# Substitutions at a nanobody's interface with ComEA

Our target was the bacterial competence protein ComEA, possibly a single domain of it: MSAFYRISLGIPLSLSEESREGLMAVPGIGPRLADNIIEERNRRGGLMTVKDLEHVKGVGPNFLRDIRPYFGE

Our starting binder was this nanobody: QVQLAETGGGLVQPGGARTLSCAASESISSIYIMGWYRQAPGKPRELVAEITLSDSTYYGDSLKGRFTISRDNAANTVNLQMNNLAPEDTALYYCNARRWYGDDSEDYWGQGTQVTVSS

Backbone model:
Amino acid sequence: MSAFYRISLGIPLSLSEESREGLMAVPGIGPRLADNIIEERNRRGGLMTVKDLEHVKGVGPNFLRDIRPYFGE
Amino acid sequence: QVQLAETGGGLVQPGGARTLSCAASESISSIYIMGWYRQAPGKPRELVAEITLSDSTYYGDSLKGRFTISRDNAANTVNLQMNNLAPEDTALYYCNARRWYGDDSEDYWGQGTQVTVSS
């Protein structure tokens, strides 16, 4: 089931599990931001929570507020 | 412009402890992420620890749980508690702050404080 389809159904995405393309399904997450999220996930050994997005380059306070609902946390 | 001042460096014996403090010219409660980096002679600068407004922390892999970063809002400092220090920890330690201005951010750096662990 694609990330686009899951979003349309209100099913949360997993920061730890989602692919680059799946992250890009979230409005406002482009290629660079998706890569930055994956880099942070790799720094953490593959486990990542929504709070950890605060460490991601390009994720400021306003943007985090807007994307948080897509991850169910 | 955020100005950062590090204190707490100096000479320490192996196995010893030391706390570094970073004072900021603005309230740290308005600074999105702050951290400590270090650079030993001939080596690249590396992340030691960082802490966000939500108290989410990240530590560099080489620290083996010996270091703790914390925020002291009353003192307006971000502190690095260093335990069980070894000669490998000898470095210039820098404070960093990332502040957001709308959709853009800027990084600010202190001058650094030297920690020297005797061999």

The site combined the target's helical residues Arg43, Lys51, Asp52, Glu54 and His55 with a glycine-rich loop leading to Pro61. The nanobody's CDR2 loop met the charged and polar helical surface, while CDR1 and CDR3 reached the target's loop.

Numbering runs sequentially along each chain, without an antibody scheme, and all substitutions are in the binder. Every structure and binding effect here was inferred by computation, not observed. Each step was compared with the parent sequence, the best design up to that point.

## p.Tyr32Asp + p.Ser54Val

With p.Tyr32Asp + p.Ser54Val, predicted affinity fell sharply. Binder Tyr32 had lain against target Glu54 and Val59 through Pro61, and binder Ser54 had hydrogen-bonded to that glutamate. The variant could not be placed reliably, but adding an acid and removing a hydroxyl near a carboxylate may both have hurt.

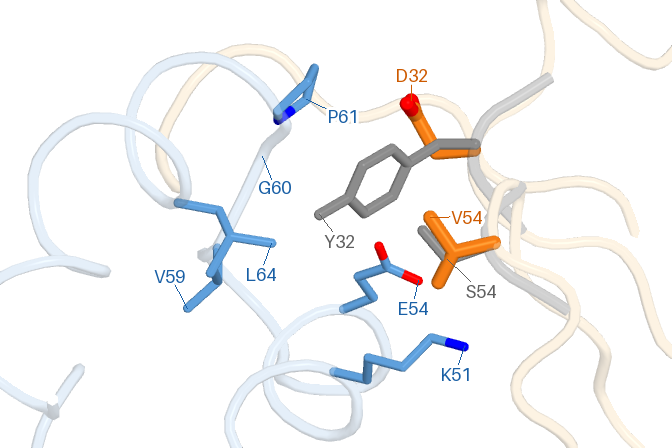
Here p.Tyr32Asp + p.Ser54Val is overlaid on the parent pose near target Glu54 and Pro61, with old side chains gray, new ones orange and target residues blue. Throughout, dashed lines are the polar contacts of just the one model drawn; the text follows the consensus of the predictions, so the two can differ.

## p.Thr52Lys + p.Thr57Trp

The pair p.Thr52Lys + p.Thr57Trp was predicted to be severely damaging. Binder Thr52 had hydrogen-bonded to target Glu54, while binder Thr57 only grazed the site. Lysine offered a complementary charge, yet either larger side chain may have lacked room; their positions remained uncertain.

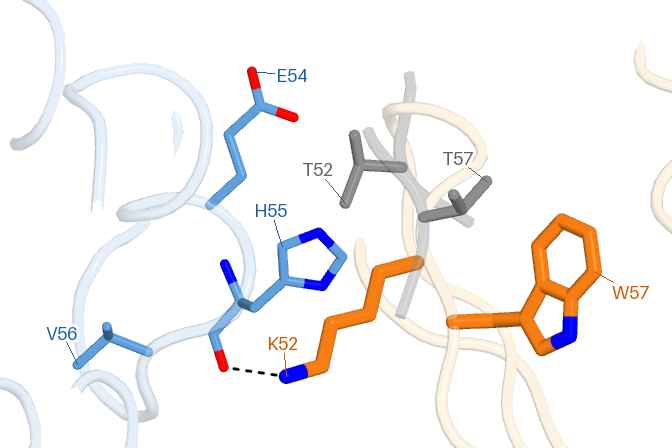
Target Glu54, His55 and Val56 appear with p.Thr52Lys + p.Thr57Trp.

## p.Tyr32Lys + p.Tyr58Arg

Next, p.Tyr32Lys + p.Tyr58Arg was computed to be unfavorable. Binder Tyr58 had rested against target Arg43, where another arginine could be repelled. Binder Tyr32 also lost its ring, and without a dependable model the effects could not be separated.

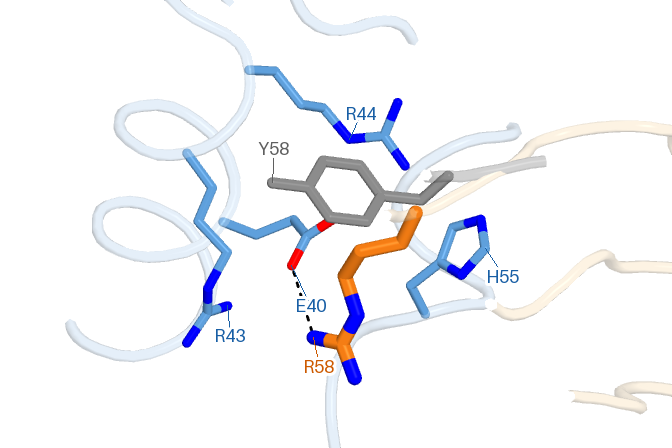
The p.Tyr58Arg substitution is shown with target Glu40, Arg43 and Arg44.

## p.Tyr32Lys + p.Ser56Lys

Combining p.Tyr32Lys + p.Ser56Lys was predicted to weaken binding greatly. Binder Ser56 had hydrogen-bonded to target Asp52 and His55 beside target Lys51. No clear arrangement emerged, though a long cation seemed poorly suited to that snug polar spot.

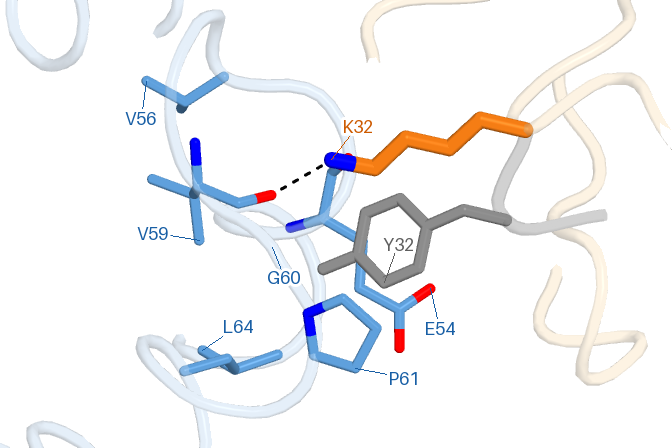
Target Glu54, Val59 and Pro61 accompany p.Tyr32Lys.

## p.Thr52Ser + p.Ser54Asn

Under p.Thr52Ser + p.Ser54Asn, predicted affinity fell steeply. Both original binder residues had hydrogen-bonded to target Glu54. Their replacements could also donate hydrogen bonds, yet gave no trustworthy complex, suggesting that exact shape mattered beyond polarity.

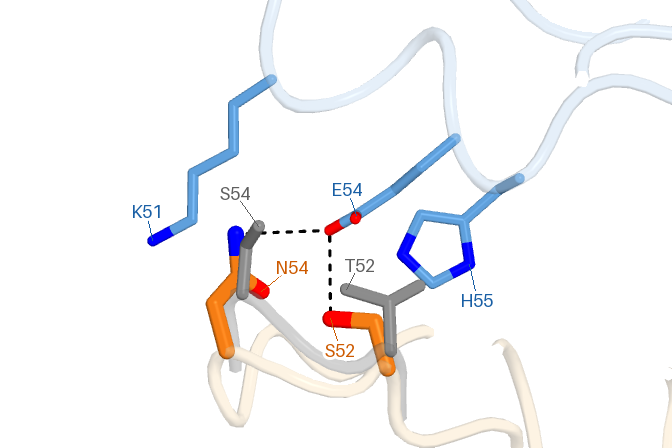
This view shows p.Thr52Ser + p.Ser54Asn with target Lys51, Glu54 and His55.

## p.Ser56Arg + p.Thr57Ile

The step p.Ser56Arg + p.Thr57Ile was computed to be highly unfavorable. Binder Ser56 had engaged target His55 through both backbone and side chain. The new contacts were unresolved, but arginine, like lysine, may have been too long to preserve that approach.

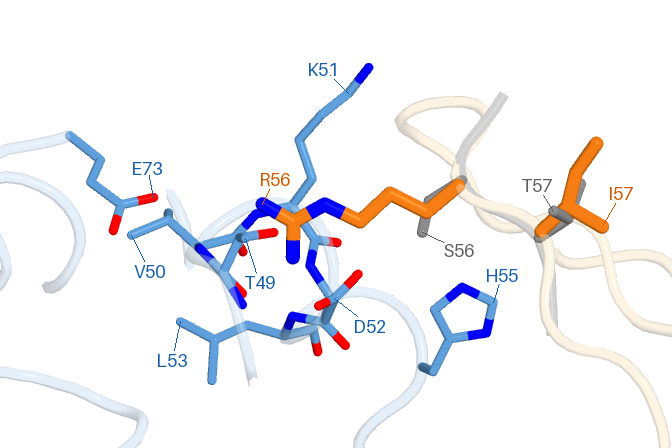
An overlay on the parent pose shows p.Ser56Arg + p.Thr57Ile with target Lys51, Asp52 and His55.

## p.Tyr32Trp + p.Ile33Tyr

Introducing p.Tyr32Trp + p.Ile33Tyr was predicted to be very damaging. Binder Tyr32 had hydrogen-bonded to the backbone of target Val59, and binder Ile33 had leaned on target His55. Enlarging both neighbors may have caused crowding, although no reliable structure showed it.

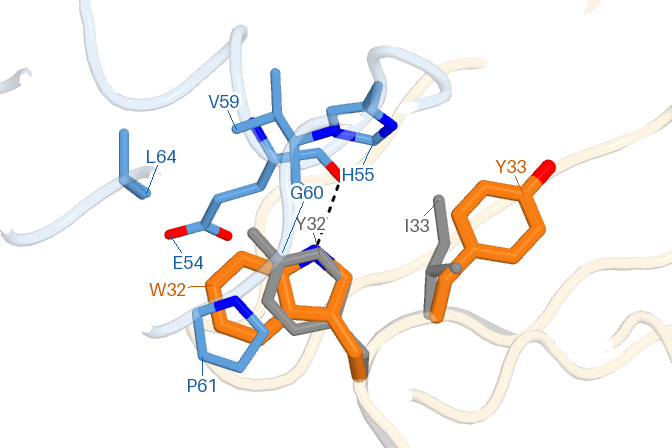
Target His55, Val59 and Pro61 are drawn with p.Tyr32Trp + p.Ile33Tyr.

## p.Glu50Ser + p.Thr52Phe

For p.Glu50Ser + p.Thr52Phe, the prediction was much weaker binding. Binder Glu50 had formed a salt bridge with target Arg43 and a hydrogen bond with target His55. The variant's placement was doubtful, but serine could not supply that charge, nor phenylalanine the hydroxyl that had met target Glu54.

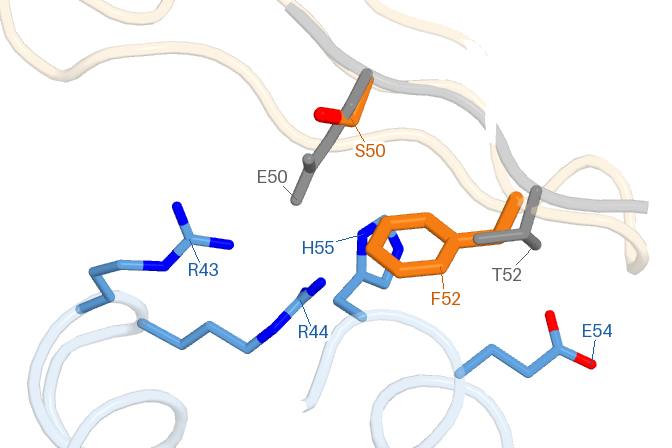
Laid onto the parent pose, p.Glu50Ser + p.Thr52Phe appears with target Arg43, Glu54 and His55.

## p.Tyr32Glu + p.Trp100Leu

After p.Tyr32Glu + p.Trp100Leu, predicted affinity fell a long way. Binder Trp100 had covered target Gly58 through Pro61, alongside binder Tyr32. Glycines expose flat backbone that suits aromatic rings, so losing both rings was plausibly costly, though the new geometry stayed undefined.

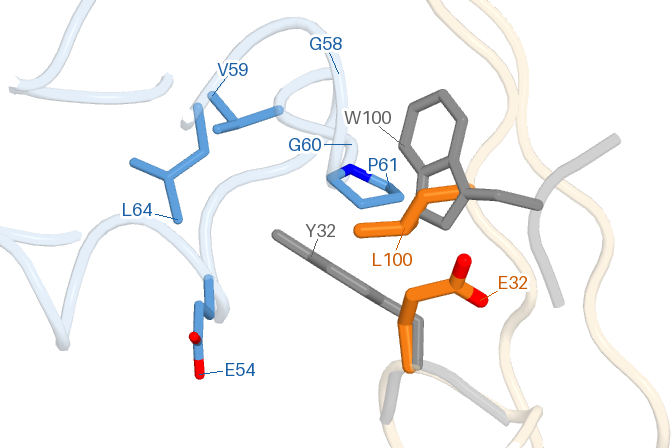
The p.Tyr32Glu + p.Trp100Leu variant is superimposed on the parent pose beside target Gly58 through Pro61.

## p.Tyr32Asn + p.Trp100Phe

The pair p.Tyr32Asn + p.Trp100Phe was predicted to be advantageous and became the parent sequence. Binder Asn32 merely brushed target Gly60 and Pro61, giving up tyrosine's hydrogen bond. Binder Phe100 lay along target Val56 through Val59, shifted from the stretch that tryptophan had covered.

Elsewhere, binder Leu53 gained contact with target Pro61, and binder Ser105 with target Lys57. Smaller side chains may have let the loops settle differently while keeping a ring against the target, but neither substitution could be credited alone.

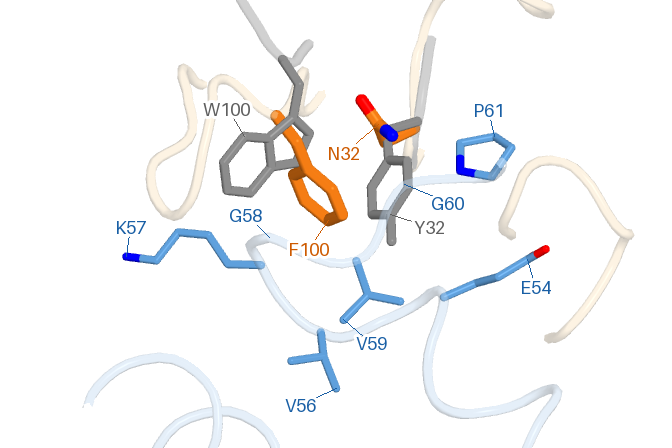
With the old binder laid onto the new pose, p.Tyr32Asn + p.Trp100Phe is shown beside target Val56 through Pro61.

## p.Tyr58Asn + p.Phe100Leu

On this new parent sequence, p.Tyr58Asn + p.Phe100Leu was computed to be strongly unfavorable. Binder Tyr58 had lain against target Arg43 and Arg44, hydrogen-bonding to the former's backbone. No convincing pose remained, perhaps because neither replacement offered the reach or flat surface of a ring.

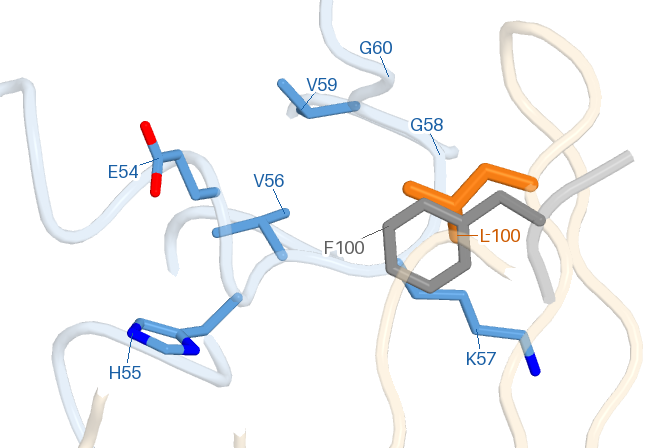
Target Glu54 through Gly60 are displayed with p.Phe100Leu.

## p.Thr52Asn + p.Asp55Arg

With p.Thr52Asn + p.Asp55Arg, binding was predicted to weaken drastically. Binder Asp55 had no steady partner, whereas binder Thr52 had fitted against target Glu54 and His55. That made losing threonine the likelier cause, though the uncertain model could not exclude the charge reversal.

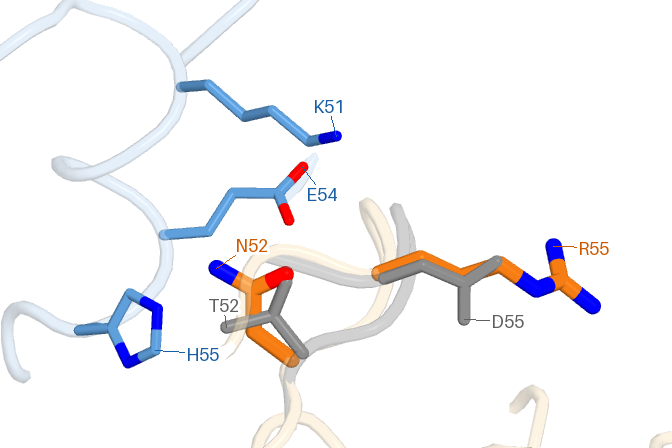
Superimposed on the parent pose, p.Thr52Asn + p.Asp55Arg appears with target Lys51, Glu54 and His55.

## p.Ile33Asn + p.Ser54Asp

Then p.Ile33Asn + p.Ser54Asp was predicted to be deeply damaging. Binder Ile33 had offered target His55 a nonpolar surface, and binder Ser54 had hydrogen-bonded to target Lys51 and Glu54. Aspartate might have repelled that glutamate, but its contacts could not be assigned.

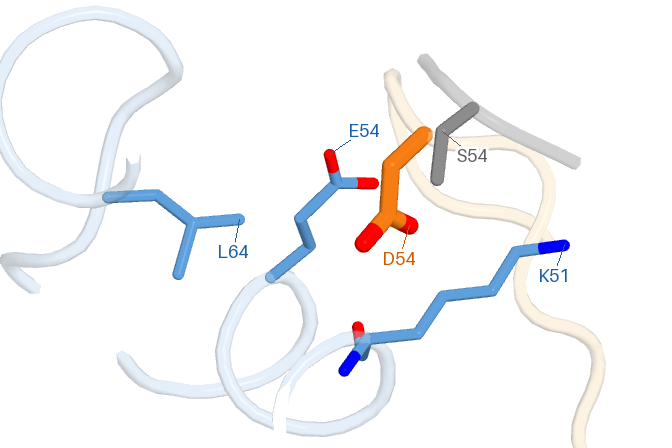
The p.Ser54Asp substitution is overlaid on the parent pose near target Lys51 and Glu54.

## p.Ser54Glu + p.Tyr58Asp

Following p.Ser54Glu + p.Tyr58Asp, predicted affinity fell heavily. One acid replaced the hydroxyl facing target Glu54, and the other replaced the ring against target Arg43 and Arg44. The complex was poorly defined, and any attraction to those arginines apparently failed to compensate.

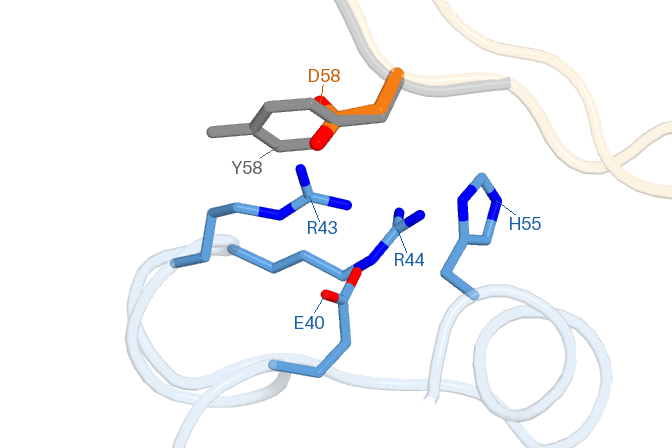
Target Arg43 and Arg44 are shown with p.Tyr58Asp laid onto the parent pose.

## p.Ser56Thr + p.Gly102Thr

The step p.Ser56Thr + p.Gly102Thr was computed to be very unfavorable. Binder Ser56 had nestled against target Lys51 and His55, while binder Gly102 skimmed target Gly58. With no firm structure, crowding by the added methyl and lost CDR3 flexibility both remained possible.

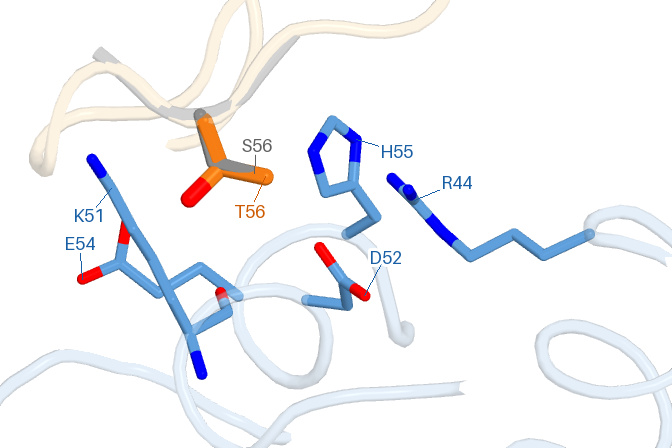
An overlay on the parent pose shows p.Ser56Thr with target Lys51, Asp52 and His55.

## p.Ser54Thr + p.Ser105Val

Making p.Ser54Thr + p.Ser105Val was predicted to weaken binding severely. Binder Ser54 had hydrogen-bonded to target Glu54, and binder Ser105 had touched target Lys57. Threonine kept a hydroxyl and the variant had no reliable placement, so the contacts left this loss unexplained.

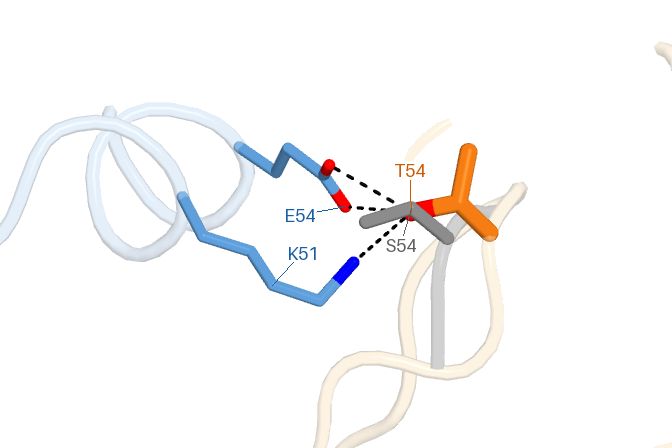
Target Lys51 and Glu54 appear beside p.Ser54Thr.

## p.Ile33Val + p.Phe100Tyr

With p.Ile33Val + p.Phe100Tyr, predicted affinity rose sharply, and both substitutions entered the parent sequence. Binder Tyr100 kept the ring's contacts along target Val56 through Val59 and added hydrogen bonds to the backbone of target Glu54, His55 and Val56. Binder Val33 touched target His55 more lightly than isoleucine had.

Meanwhile, target Lys57 exchanged its contact with binder Ser105 for a salt bridge with binder Asp104. A hydroxyl satisfying exposed backbone groups was an attractive explanation, but tyrosine's contribution was never isolated from valine's.

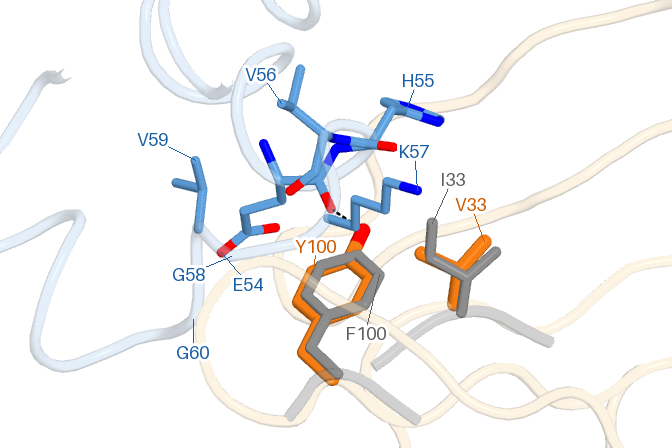
This view shows p.Ile33Val + p.Phe100Tyr with target Glu54 through Gly60.

## p.Asn32His + p.Asp103Gln

The pair p.Asn32His + p.Asp103Gln was predicted to be highly damaging. Binder His32 grazed target Gly60 and Pro61 much as asparagine had. Binder Asp103, however, had formed a salt bridge with target Arg32, whereas neutral glutamine made only glancing contacts.

Binder Asp104 also lost its bridge to target Lys57, which returned to binder Ser105, and binder Tyr100 no longer rested against target Glu54. Poorer charge pairing probably contributed, although histidine could have too.

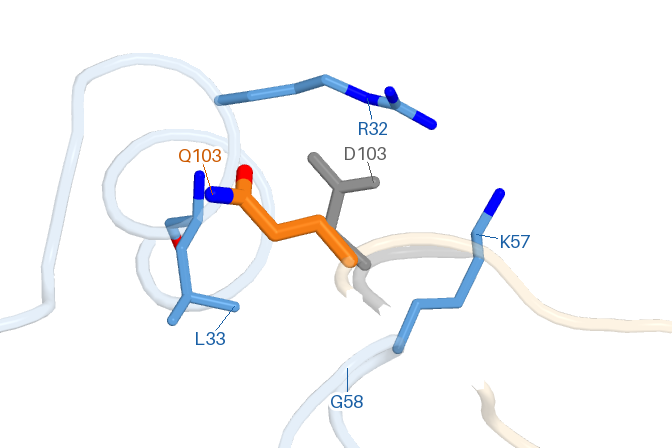
The p.Asp103Gln substitution is drawn with target Arg32, Leu33, Lys57 and Gly58.

## p.Tyr32Asn + p.Ile33Val + p.Trp100Tyr

The best design carried p.Tyr32Asn + p.Ile33Val + p.Trp100Tyr and was predicted to bind far better than the start, with a confidently modelled interface.

Its sequence was: QVQLAETGGGLVQPGGARTLSCAASESISSINVMGWYRQAPGKPRELVAEITLSDSTYYGDSLKGRFTISRDNAANTVNLQMNNLAPEDTALYYCNARRYYGDDSEDYWGQGTQVTVSS

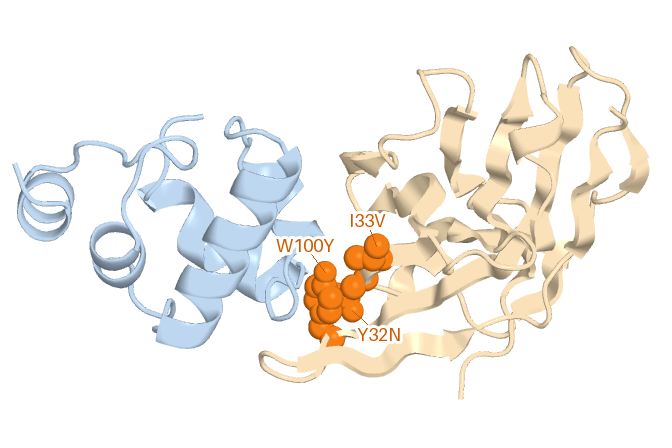
The whole final complex shows the target in pale blue and the binder in pale orange, with side chains differing from the start as orange spheres.

So what did this target want? In and around CDR2, the predictions favored small hydroxyl residues: binder Thr52 and Ser54 facing target Glu54, and binder Ser56 facing target Asp52 and His55. They kept an acid, binder Glu50, and an aromatic ring, binder Tyr58, against target Arg43, with nonpolar binder Leu53 on target Pro61.

In CDR3, they favored binder Tyr100, whose ring and hydroxyl suited the target loop's backbone, and acidic binder Asp103 and Asp104 opposite target Arg32 and Lys57. The modestly sized binder Asn32 and Val33 stayed peripheral.

The predictions disfavored variants that put bulk or charge at binder positions 52, 54 and 56, removed the ring at 58 or 100, or neutralized 50 or 103. Even conservative changes to those small hydroxyl residues fared badly, although substitutions always came in pairs, so each position's preference remained an inference.